Student: Which surface of the target does this nanobody cover?

Tutor: The target is peptide methionine sulfoxide reductase MsrA. The binder covers a strand and the loop that follows it, part of a helix, and neighboring loops, one of which bears a tryptophan. All the complexes here are computer models, and the binding outcomes are predicted from them, not measured.

Student: The target sequence is: MNDAQRRETATFAAGCFWGVEAAFRAVKGVVATRVGYTGGWKERPTYEEVCSRTTGHAEAVEVTFDPAQLSYDELLEVFWGCHDPTQLNRQGPDVGTNYRSAIFCHSVRQELAATASREREQRSGRHSRPIVTEITAAATFWQAEEYHQQYLEKRGGGSCHW

The starting binder is: QVQLQESGGGLVQAGGSLRLSCAASGTLFSLYPMGWYRQAPGKQREWVAGITPTGITGYADFVKGRFTISRDNAKNTVFLQMNSLKPEDTAVYYCNRIGSRFEGDDVPWGKGTQVTVSS

Backbone model:
């Protein structure tokens, strides 16, 4: 037995990644998070390039978790609960393809789980409009600059509102 | 194994049009962003256009509205409509998935399709 635990990675986009990261970091079984850009075509994008909406990237959170403590399905429930997944290419006042709702799957098992979860969430009665969340294969995750990482936590633990 | 086959290139006069196609084998095409790239002699391969699984598109600055990328997920095919072609568009054009793989290996580049634009 070694000190490194087997860990699983999940990647989600649900609007501005500051609040989304804070939401996932609050969950028992989440080991680490980082914020960044994924799902587009521009290599090594800057924050400014992503905000111009020319890179195809979404603002995303990569979550490392312990599957013995926290299931991927439980992370999906956090995901659905932290944003409005019926808003196409926007999240509240944040307008643009970089703020889209998306799940970036790291395996066939995650893709199947995400698809089934979206169907359940659609039928849940919690949403009056169709869910528009993109389900796609995980791609290179471009870590955002250090000042973006744990942004709300670094500001004295400021609360994340949902 | 995913394989990529580009077609639709040829010789065309400046101002003309071509439609490139890229057929992909494999079961996971619809899960990937796809891109068109080009390589002129003596130059590095460069990104031309991209399209996400749900149809969000983008283009390199030199395209300037002349090209349109599209995809048909049911047929595992991505297209590049090229209008108002210029001699500087002369290159071998390639398609590929954008970003890391979902289930392991990188997808090998195809043979590409030659586009030659005469002045």
């Amino acid at each position: 037995m070694n000190d490194a635990q087997r860990r699983e990675t999940a990647t989600f986009a649900a609007g501005c990644f500051w609040g989304v990261e804070a939401a996932f970091r609050a969950v028992k079984g989440v080991v680490a998070t980082r914020v960044g850009y994924t799902g587009g075509w521009k290599e090594r994008p800057t924050y400014e390039e992503v905000c111009s909406r020319t890179t195809g990237h979404a603002e995303a959170v990569e979550v490392t978790f312990d599957p013995a403590q926290l299931s991927y399905d439980e992370l999906l429930e956090v995901f659905w609960g932290c944003h409005d997944p019926t808003q196409l290419n926007r999240q509240g006042p944040d307008v643009g393809t970089n703020y889209r709702s998306a799940i970036f799957c790291h395996s066939v098992r995650q893709e199947l789980a995400a698809t089934a979860s979206r169907e359940r969430e659609q039928r849940s009665g919690r949403h009056s409009r169709p869910i528009v969340t993109e389900i796609t294969a995980a791609a290179t995750f471009w870590q955002a600059e250090e000042y973006h990482q744990q942004y709300l936590e670094k500001r004295g633990g400021g609360s994340c509102h949902w | 194994q995913v394989q990529l086959q580009e077609s639709g290139g040829g010789l065309v006069q400046a101002g003309g049009s071509l439609r490139l196609s890229c057929a992909a084998s494999g079961t996971l095409f619809s899960l990937y962003p796809m891109g068109w790239y080009r390589q002129a002699p003596g130059k590095q391969r460069e990104w031309v256009a991209g399209i996400t699984p749900t149809g969000i598109t983008g283009y390199a600055d030199f395209v300037k509205g002349r090209f349109t990328i599209s995809r048909d997920n049911a047929k595992n095919t991505v297209f590049l409509q090229m209008n108002s072609l210029k001699p500087e568009d002369t290159a071998v054009y390639y398609c590929n998935r954008i970003g890391s793989r979902f289930e392991g290996d990188d997808v090998p580049w195809g043979k590409g399709t030659q586009v030659t634009v005469s002045s």

Numbering runs sequentially along each chain, with no antibody scheme. The first design changes binder Pro53 to Thr in CDR2, where the proline only grazes target Glu134 and Thr136. Briefly, what happens to binding?

Tutor: It is predicted to improve. Thr53 hydrogen bonds to target Glu134, while binder Thr54 gives up its own bond to that residue. Position 53 may simply offer a hydroxyl a better approach to the carboxylate. Thr53 enters the parent sequence, meaning the best one so far, on which each new design is built.

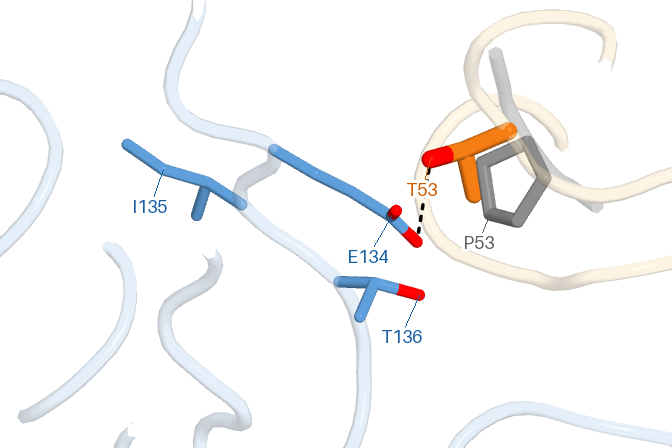
Pro53 to Thr beside target Glu134, Ile135 and Thr136, with the old side chain gray, the new one orange and target residues blue. These views use one predicted model apiece and draw its polar contacts as dashes; the text goes by what most predictions agree on, which may be fewer bonds.

Student: What do Leu31 to Arg and Ile51 to Val together do to affinity? In CDR1, Leu31 rests against target Glu111 and Ile135 and makes backbone hydrogen bonds to Thr136 and Ala137. In CDR2, Ile51 hardly reaches target Trp41.

Tutor: They lower predicted affinity sharply, and the parent sequence stays. The model finds no reliable placement for the binder, so there are no new contacts to read, and this pair alone cannot tell us which mutation is responsible.

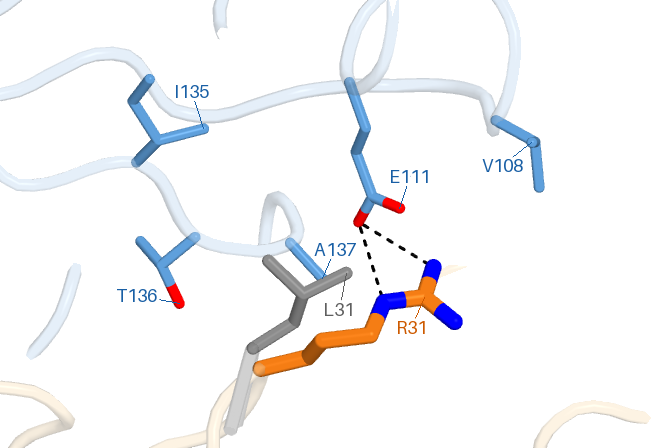
Leu31 to Arg, with target Val108, Glu111, Ile135, Thr136 and Ala137.

Student: Describe how a design with Leu31 to Lys and Phe102 to Leu compares with the parent sequence. Leu31 has those same contacts, and Phe102, in CDR3, lies against target His106, Ser107, Val108 and Ala137.

Tutor: It is predicted to bind far more weakly and is dropped. Again, no trustworthy complex emerges. A charge at 31 or a smaller side chain at 102 could each disturb the fit.

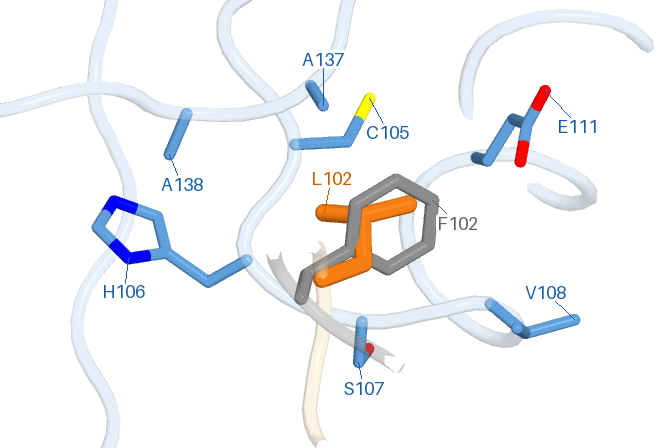
Phe102 to Leu, with target residues including His106, Ser107, Val108 and Ala137.

Student: And Leu31 to Arg alone, replacing the leucine next to target Glu111 and Ile135?

Tutor: It severely impairs predicted binding, so Leu31 stays. This mutation is enough to leave the binder without a dependable docking position. One might expect a salt bridge with target Glu111, but the site seems to prefer a compact, nonpolar side chain where the two backbones meet.

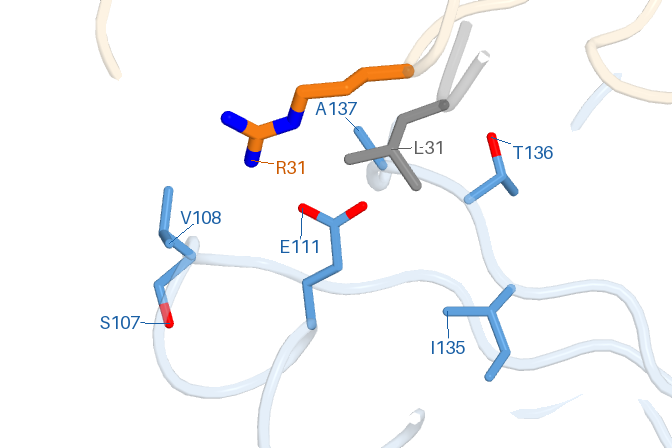
Leu31 to Arg alone, with target residues including Glu111, Ile135, Thr136 and Ala137.

Student: What do Pro33 to Arg and Phe102 to Met do to affinity? Pro33, in CDR1, just brushes target Thr136, while Phe102 covers target His106 through Val108 and Ala137.

Tutor: They raise it in the prediction, and both join the parent sequence. Arg33 meets target Gly39 and hydrogen bonds to the backbone of Ala137. Met102 keeps the phenylalanine's partners and adds target Cys105. Arginine's reach and methionine's flexibility may both help, though this design cannot separate them.

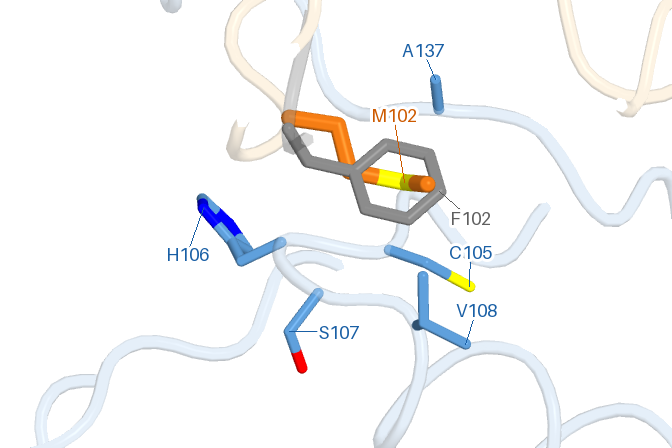
Phe102 to Met, with target Cys105, His106, Ser107, Val108 and Ala137.

Student: Binder Arg101, in CDR3, shares a backbone-to-backbone hydrogen bond with target Ala138 and leans on Ala139 and Thr140. How does Arg101 to Ala compare?

Tutor: It is expected to bind more weakly than the parent sequence, which stands. Ala101 holds no lasting contact, and binder Met102 loses target Val108, although binder Arg33 gains a bond to the backbone of target Gly39. A methyl group may be too little to keep this part of CDR3 seated.

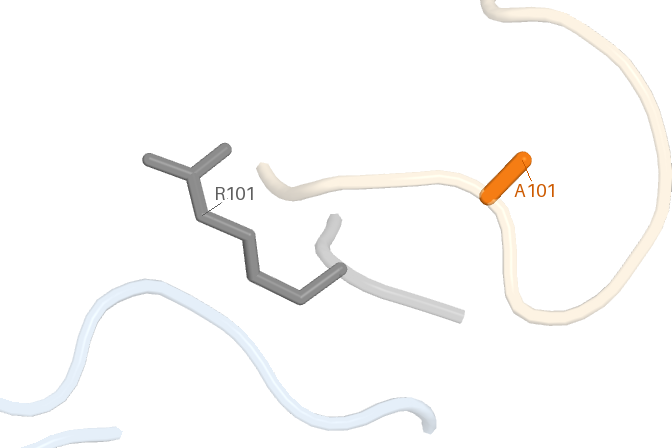
Arg101 to Ala, with the earlier binder superimposed on the new pose.

Student: Binder Thr54, in CDR2, sits against target Glu134. Briefly, Thr54 to Val and binding?

Tutor: No meaningful effect is predicted, and Thr54 is retained. Valine has a similar shape and touches the same glutamate, which suggests that this hydroxyl is dispensable in the current parent sequence.

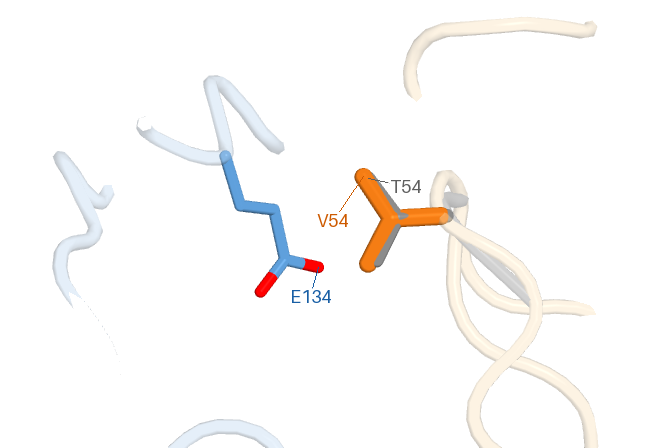
Thr54 to Val beside target Glu134.

Student: What does Arg101 to Thr do to affinity, given the arginine's backbone bond to target Ala138 and its contact with Ala139 and Thr140?

Tutor: It raises computed affinity and is carried forward. Thr101 loses target Thr140 but keeps Ala139 and the backbone bond, and its side chain adds a second hydrogen bond to the backbone of Ala138. That short polar anchor, which alanine cannot supply, probably matters more than length or charge.

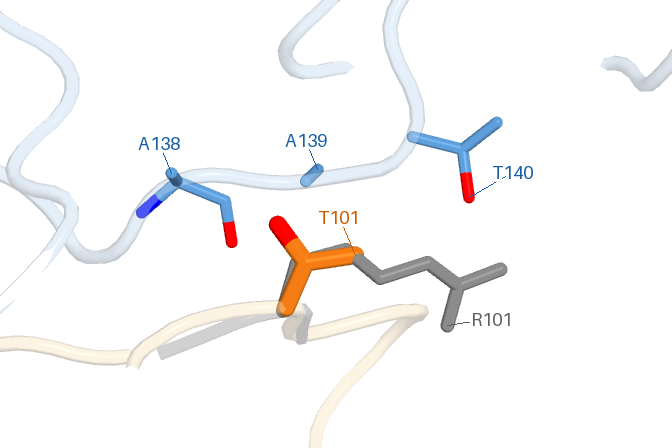
Arg101 to Thr, with target Ala138, Ala139 and Thr140.

Student: Describe the design with Leu31 to Pro and Gly99 to Pro. Leu31 now contacts target Glu111 and Ile135 through Ala137, with its two backbone bonds. Gly99, in CDR3, skims target Ala138 through Thr140.

Tutor: It is predicted to bind more tightly and becomes the parent sequence. Pro31 keeps both backbone bonds and nestles against target Glu111 and Thr136, while Pro99 has no consistent target contact. Binder Arg33 shifts from target Gly39 to Trp41, binder Thr53 loses its bond to target Glu134, and binder Thr101 leaves target Ala139. These contacts do not explain the gain. The prolines may stiffen their loops in a useful shape, but neither can be credited alone.

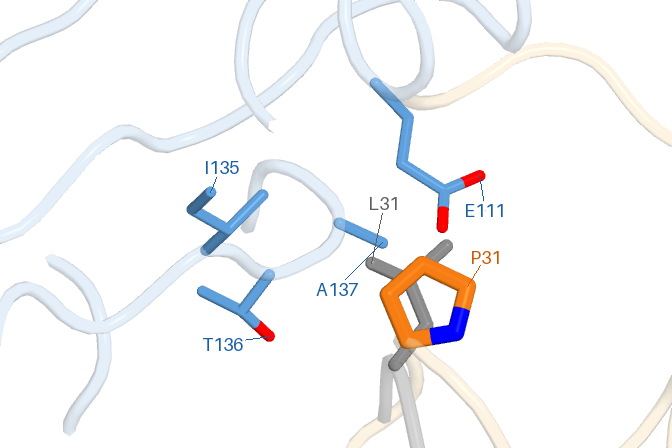
Leu31 to Pro, with target Glu111, Ile135, Thr136 and Ala137.

Student: Binder Arg33 now hydrogen bonds to the backbone of target Gly40 and lies against Trp41. How does Arg33 to Pro, restoring the starting residue, affect binding?

Tutor: It greatly impairs modeled binding, so Arg33 stays. Proline makes only glancing contact with target Gly39 and Thr136. It has neither the reach nor a hydrogen bond donor, which likely accounts for the loss and shows that the arginine matters in its own right here.

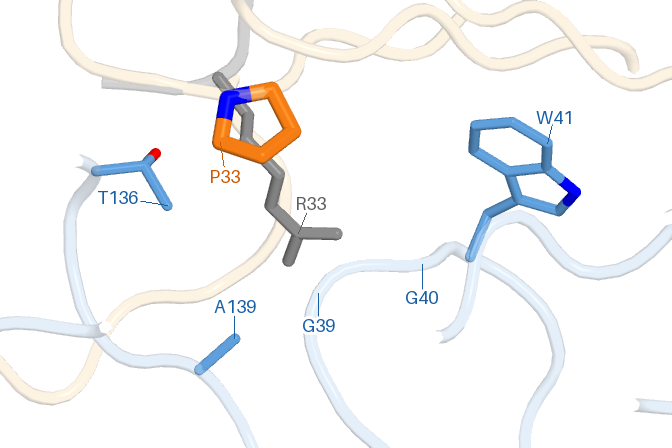
Arg33 to Pro, with target Gly39, Gly40, Trp41, Thr136 and Ala139.

Student: What do the CDR3 mutations Ser100 to Ile and Met102 to Gly do to affinity? Ser100 scarcely meets target Ala137 and Ala138, while Met102 spans target Cys105 through Val108 and Ala137.

Tutor: They lower predicted affinity, and neither is kept. Ile100 settles on target Ala137 and binder Thr101 regains target Ala139, but Gly102 only grazes target His106. Uncovering the methionine's patch plausibly outweighs those gains, though the isoleucine could also contribute to the decline.

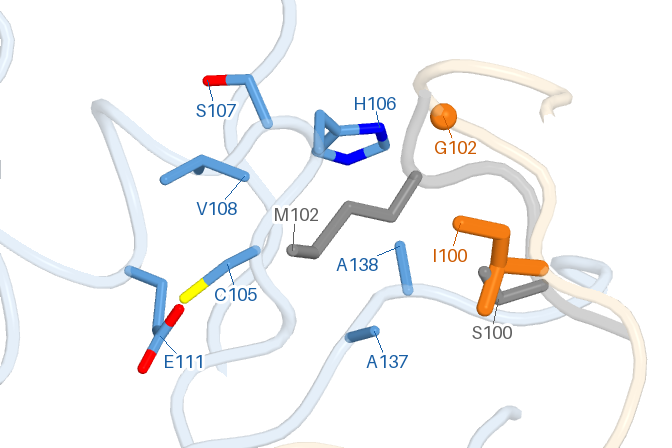
Ser100 to Ile and Met102 to Gly, with target Cys105 through Val108, Glu111, Ala137 and Ala138.

Student: How does Arg33 to Val compare with the parent sequence, where the arginine engages target Gly40 and Trp41?

Tutor: It is expected to bind much more weakly and is set aside. Valine only brushes target Gly39, Trp41 and Thr136. Binder Pro31 and Thr52 lose target Glu111 and Trp41, respectively, although binder Ser100 gains a bond to the backbone of target Ala138. A short nonpolar side chain apparently cannot span the gap to the tryptophan's loop.

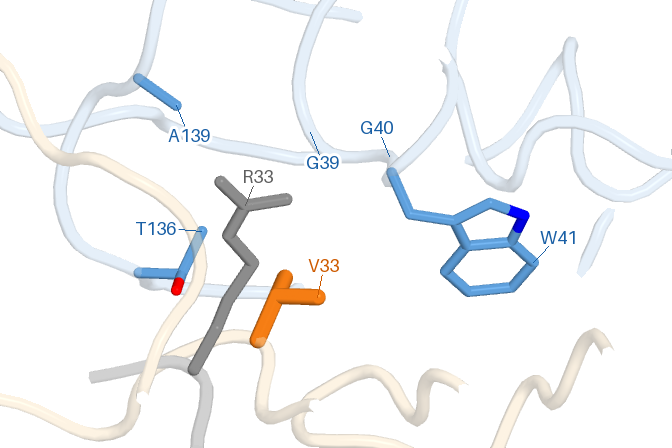
Arg33 to Val, with target Gly39, Gly40, Trp41, Thr136 and Ala139.

Student: Binder Tyr32, in CDR1, rests on target Ala137. Briefly, Tyr32 to Lys and binding?

Tutor: Predicted binding is badly impaired, so Tyr32 remains. Lysine makes little contact with target Glu111 or Ala137. Next door, binder Pro31 loses its packing against target Glu111 and Thr136, along with its bond to Thr136. Binder Arg33, Ser100 and Thr101 pick up contacts along target Ala137 through Ala139, but these do not compensate. The ring may both cover Ala137 and brace CDR1.

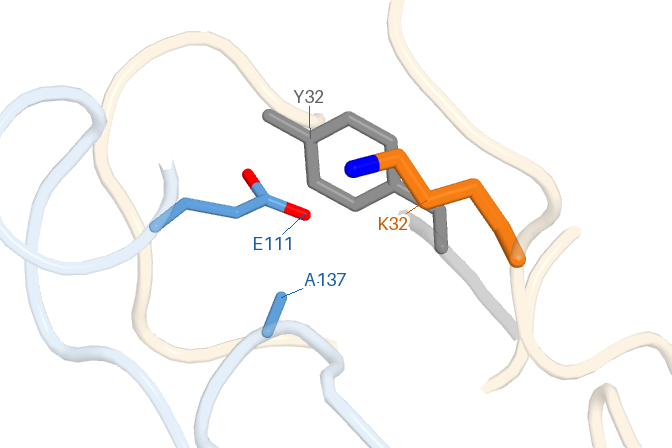
Tyr32 to Lys, with target Glu111 and Ala137.

Student: What does Arg33 to Lys do to affinity? It keeps the charge of the residue that bonds to target Gly40 and lies on Trp41.

Tutor: It lowers computed affinity, though less than proline or valine does, and the parent sequence is unchanged. Lys33 makes both contacts, while binder Pro31 loses its packing against target Thr136 and binder Thr101 gains target Ala139. The contacts leave the cause unclear, but arginine's flat guanidinium group may suit the tryptophan and nearby backbone better than an amine.

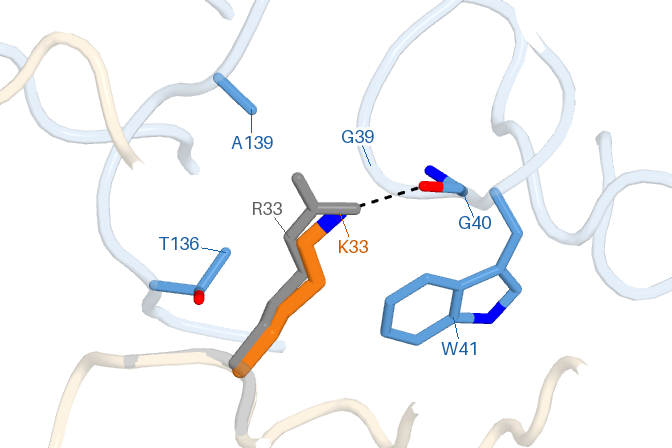
Arg33 to Lys, with target Gly39, Gly40, Trp41, Thr136 and Ala139.

Student: Binder Ile98, in CDR3, also presses against target Trp41. Describe how Ile98 to Arg compares.

Tutor: It is predicted to bind far more weakly, and Ile98 stays. Arg98 still touches the tryptophan, but binder Pro31 and Met102 lose their packing against target Thr136 and Val108, respectively. A long, charged side chain may be costly to bury here and may nudge the other contacts out of place.

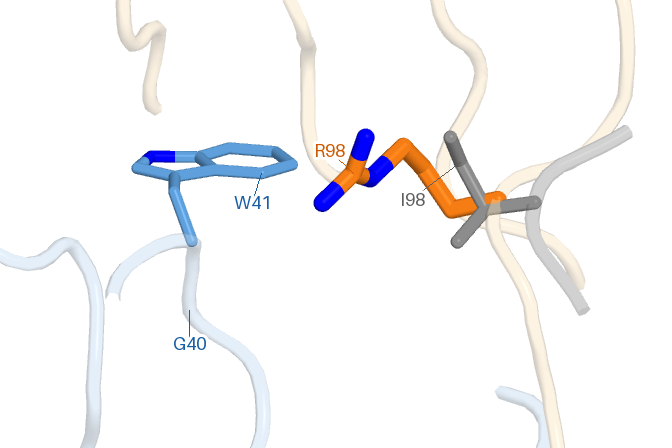
Ile98 to Arg, with target Gly40 and Trp41.

Student: And Pro31 to Lys? The proline fits against target Glu111 and Thr136, with backbone bonds to Thr136 and Ala137.

Tutor: It strongly impairs modeled binding and is not adopted. Lys31 keeps both bonds and the Glu111 contact but loses the packing against Thr136, while binder Arg33 gains target Gly39. Such modest changes hardly explain so large a drop. Lost rigidity may contribute, and the result agrees with the earlier designs carrying a long, positive side chain here.

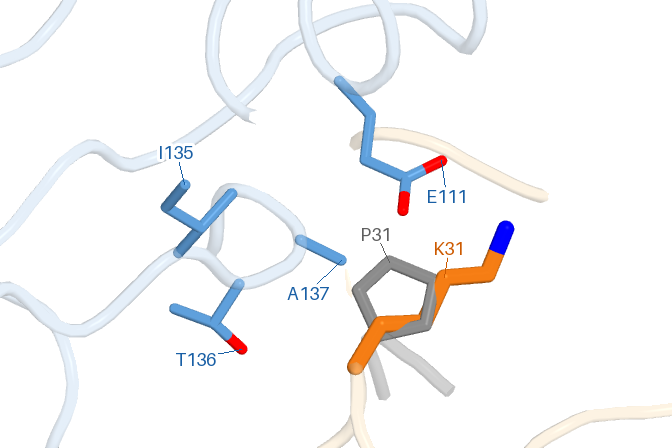
Pro31 to Lys, with target Glu111, Ile135, Thr136 and Ala137.

Student: What do Tyr32 to Met and Ile98 to Val do to affinity? The tyrosine covers target Ala137, and the isoleucine meets target Trp41.

Tutor: They lower predicted affinity steeply, so the parent sequence holds. The model cannot place this binder with confidence. Both replacements are nonpolar, which suggests that size and shape matter too, but the effect cannot be assigned to either one.

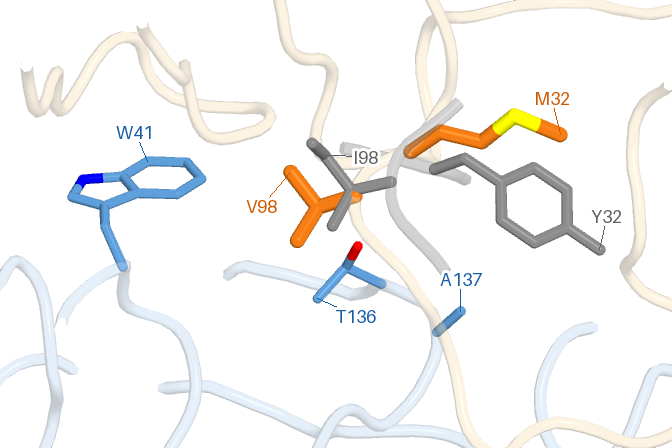
Tyr32 to Met and Ile98 to Val, with target Trp41, Thr136 and Ala137.

Student: Which design is best overall?

Tutor: The one carrying Leu31 to Pro, Pro33 to Arg, Pro53 to Thr, Gly99 to Pro, Arg101 to Thr and Phe102 to Met. It is predicted to bind far better than the starting binder, and its interface is modeled with confidence.

Its sequence is: QVQLQESGGGLVQAGGSLRLSCAASGTLFSPYRMGWYRQAPGKQREWVAGITTTGITGYADFVKGRFTISRDNAKNTVFLQMNSLKPEDTAVYYCNRIPSTMEGDDVPWGKGTQVTVSS

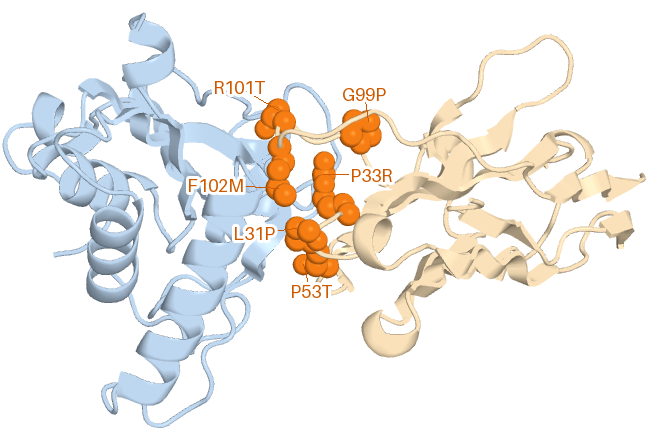
The whole final complex, with the target pale blue, the binder pale orange and the side chains that differ from the start as orange spheres.

Student: So what does this target want from a binder?

Tutor: The predictions favor hydrogen bonding along target Thr136 through Ala138. On the binder, that means a compact, nonpolar proline at 31, the tyrosine ring at 32 beside it, and a threonine at 101 bonding through both backbone and hydroxyl.

They also favor surrounding target Trp41 with binder Arg33, Trp47, Thr52 and Ile98, with the arginine reaching the backbone of target Gly40. Binder Ile56 adds a backbone bond to that tryptophan and contacts target Thr97 and Arg100. At binder position 102, a long, flexible, nonpolar methionine covers target Cys105 through Val108, while position 54 accepts either threonine or valine against target Glu134.

They argue against arginine or lysine at binder position 31, lysine at 32, arginine at 98, short side chains at 33, alanine at 101 and, less certainly, glycine at 102. Even lysine falls short of arginine at 33, so side chains are best chosen for shape and reach as well as charge.